# Mutating a minibinder against nicotinamide-nucleotide amidase

The binder covers a surface of nicotinamide-nucleotide amidase, from Pseudomonadota, made of the first and last helices, a strand and the loop that follows it. Nonpolar side chains mix here with glutamines and acidic residues.

Target sequence: MREEQLRQLSTAVGHKLKDRGAWVTCAESCTGGWVAKALTDIAGSSAYFDRGFVTYSNAAKHDLLGVKESTLAEHGAVSDAVVREMALGALRAANADFAVSISGVAGPDGGTTEKPVGTVWFAFAKRDGKVSATKQLFYGDRDEVRLQAAVFALQTLLDDFL

Starting minibinder, 94 residues: GEELLREAEEFMRKYSQLIPASPGSPLFRAYMRAQQVLFAGDDPEIAERLFEIFKRLVELMEAGVEEDSEEFQELYREFQELYEEWKRRRRERQ

Folding the sequences together gives this model.
Amino acid sequence: MREEQLRQLSTAVGHKLKDRGAWVTCAESCTGGWVAKALTDIAGSSAYFDRGFVTYSNAAKHDLLGVKESTLAEHGAVSDAVVREMALGALRAANADFAVSISGVAGPDGGTTEKPVGTVWFAFAKRDGKVSATKQLFYGDRDEVRLQAAVFALQTLLDDFL
Amino acid sequence: GEELLREAEEFMRKYSQLIPASPGSPLFRAYMRAQQVLFAGDDPEIAERLFEIFKRLVELMEAGVEEDSEEFQELYREFQELYEEWKRRRRERQ
């Protein structure tokens, strides 16, 4: 049921991207590739999706997407500043029109009072260099948090950018 | 400000089991958008109004009102209009 609804959401995103002749990429941490999977579950998605990035460690964020080590040290990986740099880095690396980045605490461990389990930051970047970031607090087990994050990423891209 | 954030997080934690994790759910979409505006912190008045409407949507669900009912949908449309107003104000600030 939820997989079918996610597939429908991904189909809608793909239609909008095709209509615009646009390319999307993604930079995932806690979602582990789930956004890329959802996009590529759609037949013909190679027309608007070339690559995504799974940057599960701070080193990967730096090495693949150019996230500054100082930004990671000052703000932590799950932060406004880091997801903005992730999205801009992915946009450039993929030469895409849109990028979404995701970094969060999926659990069951790793939460703090300031960033409890379920805290997920997102950023959305456009080819013109504009970027916005937002936070969500999702409840549920590790997979439920990750699913909600993947849904949020695609739904927001569809609703607010496409 | 900070008081609205704390109250909102307390409410969301308390009622999280009533919010379906589903792309097709108006309540889940309201949950995402209320948080988006709340955590952006750039329009406290809209954030408070959106979160008040979100709470009313949760109360309807708790009372057994279906998401596709006219009562739920009317309130959800009010929510959506405020969300679109928030987006419009943000664009004007750029």

The binder's first helix lies against target L137 and Y139, and the loop after it reaches target Q5. Its second helix spans the target's strand and last helix, while its fourth meets target D160.

All structures and binding effects here are computed, not measured. Each design is made from and compared with the current lead, initially the starting sequence.

## M12I+R29D

Gain, loss or no change from M12I+R29D? A predicted loss. Binder R29 forms a salt bridge with target D159, and aspartate instead puts two negative charges close together. Binder I12 rests on target Y139, as the methionine does. Repulsion is the likely cause, although neither mutation is tested alone. Both are dropped.

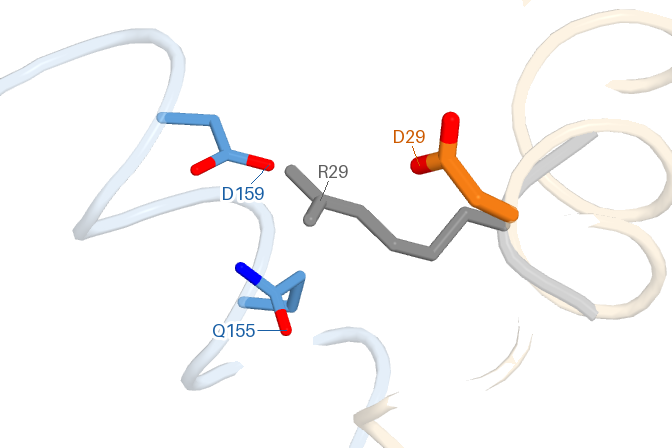
R29D beside target Q155 and D159, with the old side chain gray, the new one orange and target residues blue. Here and below, any dashes link polar atoms that lie close in one sampled model; the text follows the consensus of the predictions, so the two can differ.

## S22V+Q35Y

Does S22V+Q35Y reduce affinity for the target? Yes, predicted affinity falls. Valine gives up binder S22's hydrogen bond to target Q5. Binder Y35 lies along target K135, Q136 and L137, but lacks the glutamine's hydrogen bonds to Q136 and the L137 backbone. Packing seems a poor exchange for these bonds, though either mutation could be responsible. The lead stands.

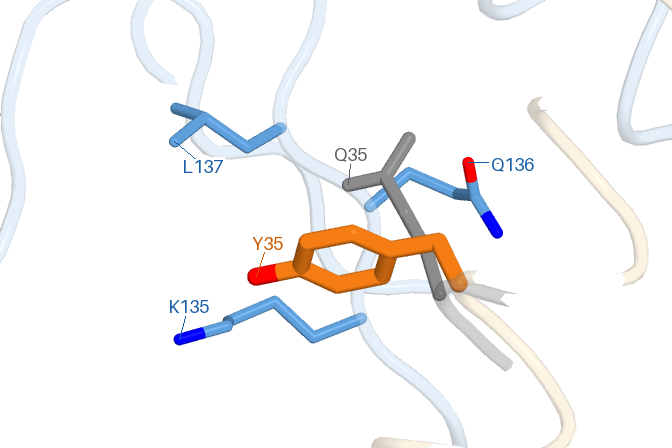
Q35Y with target K135, Q136 and L137.

## E9D+A21V

Does E9D+A21V make a better binder? No, it is modelled as a worse one. The shorter acid at binder position 9 trades packing against target L137 for a hydrogen bond to Y139, which loses its contact with binder R13. Binder V21 keeps target Q148 and adds L147. The losses may outweigh these additions, and neither mutation is kept.

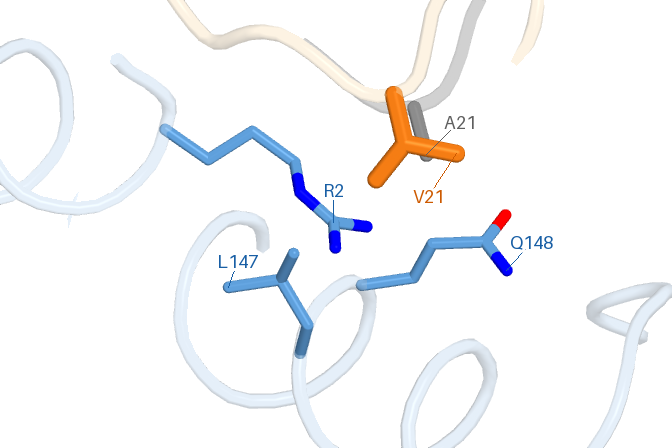
A21V with target R2, L147 and Q148.

## Q36M

Put plainly, does Q36M help or harm? It harms predicted binding. Binder Q36 only grazes the target, whereas methionine settles against target F152. However, binder R33 loses its hydrogen bond and packing with target T156, and binder M32 leaves target Q155. The new nonpolar contact appears to come at its neighbours' expense, so Q36 stays.

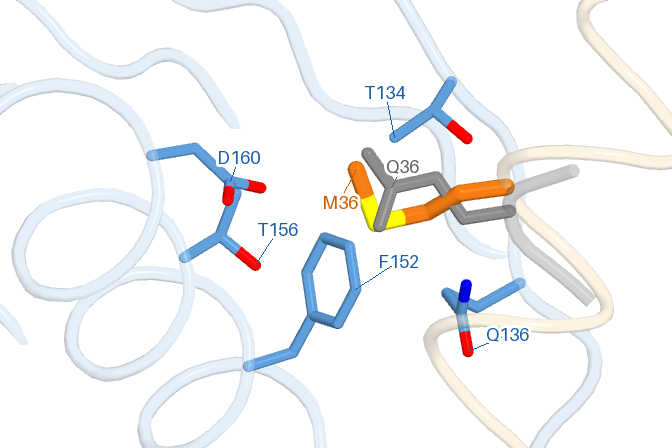
Q36M with target T134, Q136, F152, T156 and D160.

## G24F

Is G24F a gain, a loss or neither? A computed loss. The binder's loop glycine hardly reaches target Q5, while phenylalanine lies against Q5 and Q8. Binder R29 gains a hydrogen bond to target Q155, and binder A21 loses target Q148. These contacts do not clearly explain the decline. The starting design remains the lead.

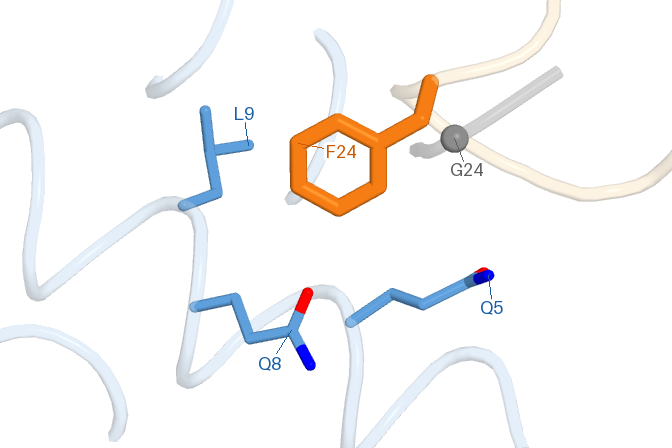
G24F with target Q5, Q8 and L9.

## S22Y+G24F

Does S22Y+G24F weaken binding? No, predicted affinity rises greatly. Binder Y22 gives up the serine's hydrogen bond to target Q5 and leans on R2. Binder F24 now meets target Q8 and L9, and its backbone hydrogen-bonds to Q155. Binder Y31 and F39 also gain contacts with target F138 and L137, respectively.

Since G24F alone is a loss, the tyrosine makes the difference in this pairing, perhaps by helping to seat the phenylalanine. S22Y alone is untested. This design becomes the current lead.

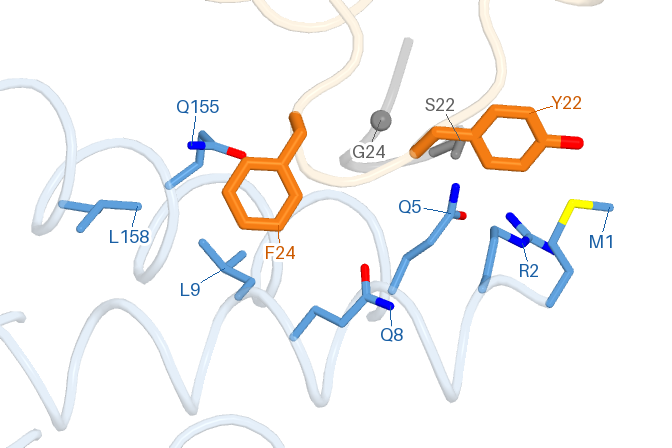
S22Y+G24F with target residues including R2, Q5, Q8, L9 and Q155.

## S16E+R33E

Is the binder better with S16E+R33E? No, it is predicted to be far worse. In the lead, binder S16 touches target Y139, while binder R33 hydrogen-bonds to target T156 and pairs with D159. The variant cannot be placed reliably, so its contacts are unknown. Reversing a charge beside an acidic patch is a plausible cause, but S16E may contribute. Both are discarded.

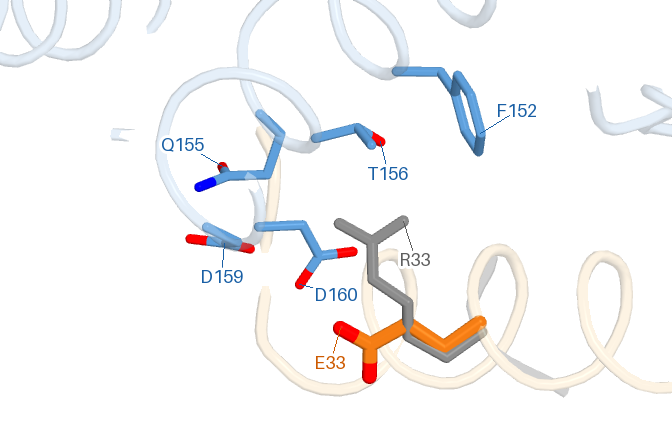
R33E, laid onto the earlier design's pose, with target F152, Q155, T156, D159 and D160.

## F24I

Does F24I help or harm? It harms modelled binding severely. Isoleucine touches target Q5, losing the phenylalanine's contacts with Q8 and L9 and the backbone hydrogen bond to Q155. Farther away, binder E9 loses target L137 and Y139. A shorter, branched side chain apparently cannot stand in for the flat ring, so F24 stays.

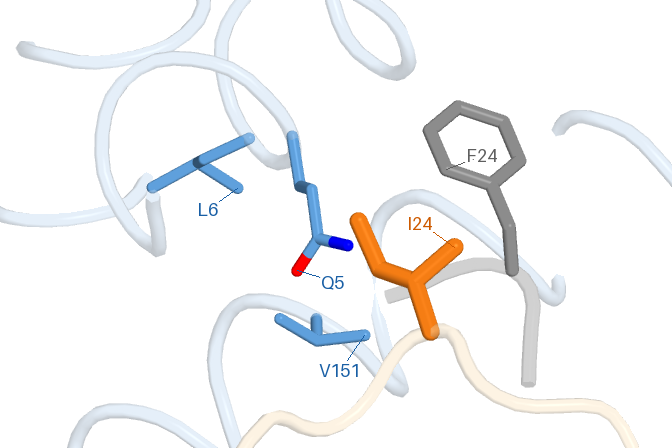
F24I, with the old binder laid onto the new pose, beside target Q5, L6 and V151.

## F39E

Gain, loss or no change with F39E? A large predicted loss. Binder F39 covers target K135, Q136 and L137. Glutamate keeps K135 and reaches target W121, but forms no salt bridge with the lysine. Binder E9 and M12 also lose their hold on target Y139. This stretch of strand seems to prefer a broad nonpolar partner, and F39 is retained.

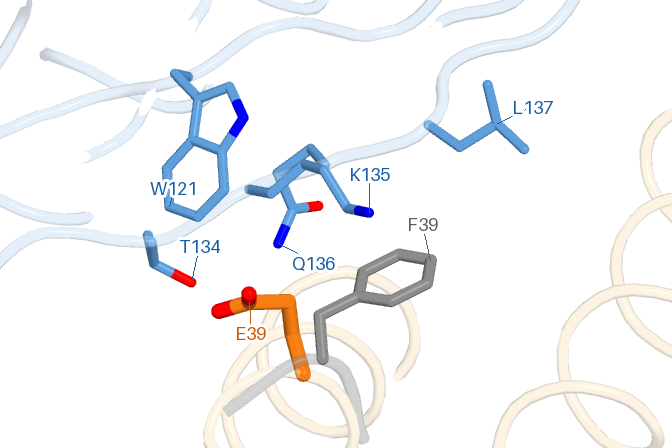
F39E with target W121, T134, K135, Q136 and L137.

## Q36H

Does Q36H lower affinity? Yes, computed affinity drops sharply. Histidine presses against target T134, which the glutamine only brushes. As with Q36M, binder R33 loses its hydrogen bond and packing with target T156. That shared loss suggests that glutamine suits this position by leaving the arginine undisturbed. The lead is unchanged.

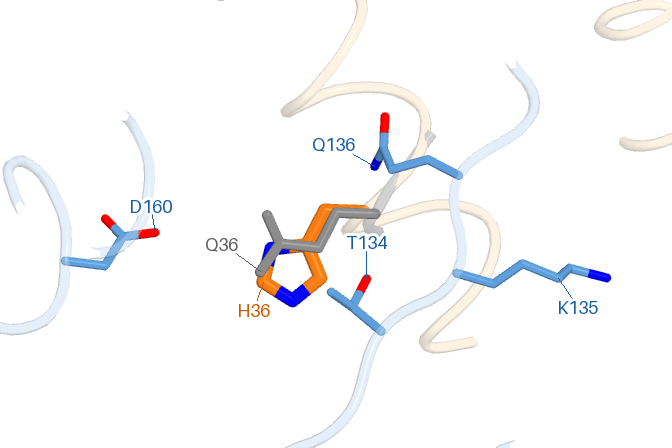
Q36H with target T134, K135, Q136 and D160.

## P20R

Does P20R make this a better binder? Yes, it is predicted to. The proline, in the binder's first helix, has no lasting target contact. Arginine reaches target G140 and forms a salt bridge with E144, probably helping by giving that acid a partner. Binder F24 also gains target Q5, L6 and V151, although binder A21 and P23 lose some packing. P20R joins S22Y+G24F in the current lead.

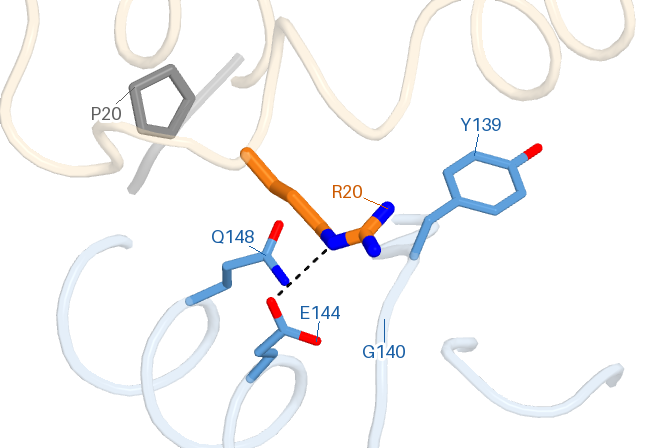
P20R with target Y139, G140, E144 and Q148.

## R20F

In plain terms, does R20F help or harm? It harms predicted binding. Phenylalanine lies against target F138 and Y139 instead of G140 and E144, and the salt bridge disappears. Binder E9 and R13 lose their contacts with target Y139. Charge pairing appears more useful here than aromatic packing, so R20 stays.

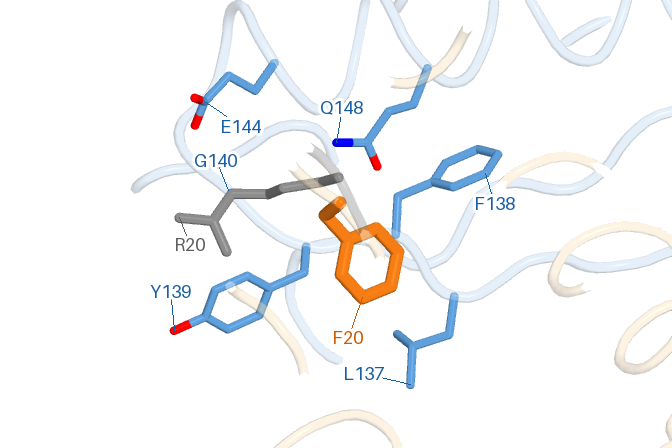
R20F with target residues including F138, Y139, G140 and E144.

## P23W

Does P23W bring a gain, a loss or no change? A modelled loss. In the current lead, binder P23 only skims target L147 and V151. Tryptophan spreads across target R2, E144, L147 and Q148, so the contacts do not explain the result. Proline's rigidity may help shape the loop, and it is kept.

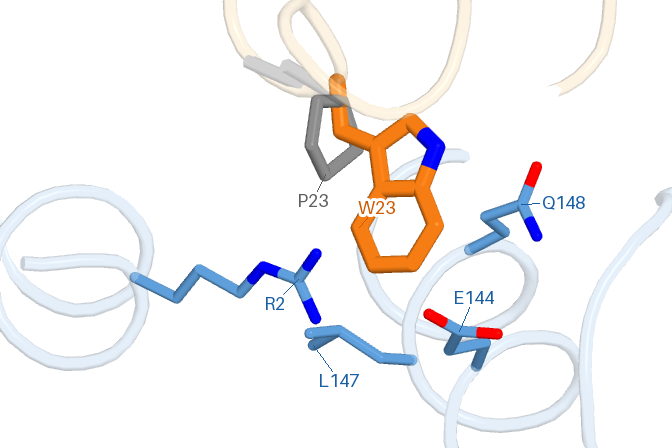
P23W with target R2, E144, L147 and Q148.

## F28S

Does F28S reduce affinity? Yes, it is expected to. Binder F28 rests on target F138 and Q148, whereas the small, polar serine makes no stable contact. Binder M32 picks up target F138 but loses Q155, and binder M12 loses target Y139. The ring probably fills space that serine cannot, so F28 remains.

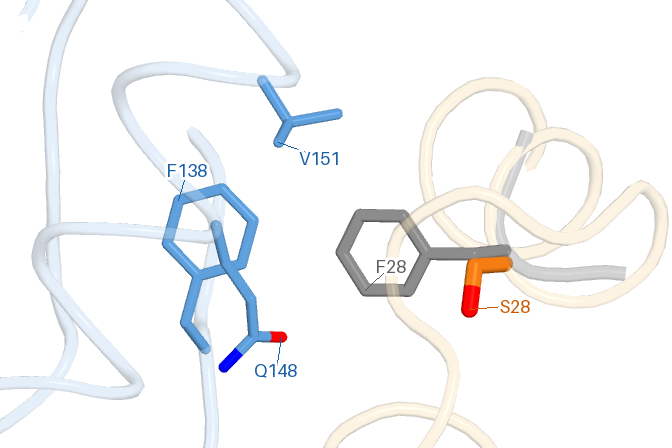
F28S with target F138, Q148 and V151.

## R13M

Does R13M improve the binder? No, predicted binding is about the same. Both side chains lie against target Y139, suggesting that this contact relies on a long side chain more than on charge. The current lead keeps R13.

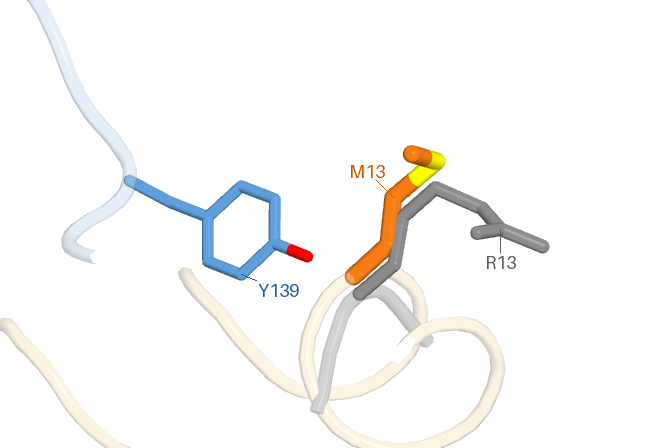
R13M with target Y139.

## P20R+S22Y+G24F

The best design overall carries P20R+S22Y+G24F. It is predicted to bind far better than the start, with a confidently modelled interface.

Final sequence: GEELLREAEEFMRKYSQLIRAYPFSPLFRAYMRAQQVLFAGDDPEIAERLFEIFKRLVELMEAGVEEDSEEFQELYREFQELYEEWKRRRRERQ

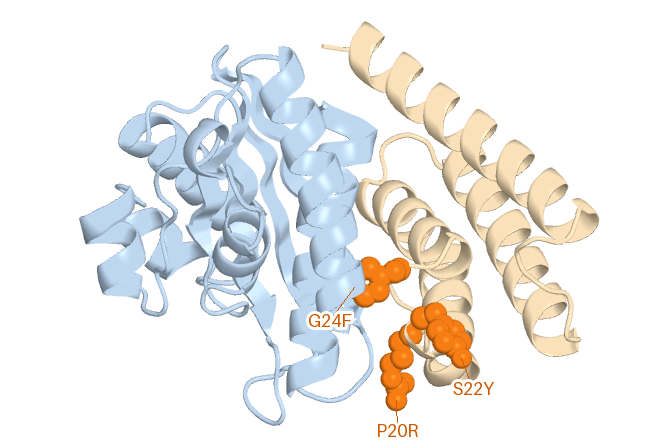
The final complex, with the target pale blue, the binder pale orange and the P20R+S22Y+G24F side chains as orange spheres.

## What this target wants from a binder

The predictions favor positive side chains opposite the target's acids: binder R20 at target E144, binder R29 and R33 at D159, and binder K87, alongside Y83, at D160. They favor aromatic rings at binder positions 22 and 24 together, by the target's first helix, and at 28 and 39, against its last helix and strand.

The favored design also keeps hydrogen bonds from binder Y31, Q35 and the M32 backbone to target Q136 and L137. Binder E9, M12, R13 and S16 gather around target Y139, with methionine tolerated at position 13.

The predictions argue against acids facing target D159, replacing the rings at binder positions 24, 28 or 39 with smaller side chains, and disturbing binder R33 through position 36. Extra contact alone is not enough, as P23W shows.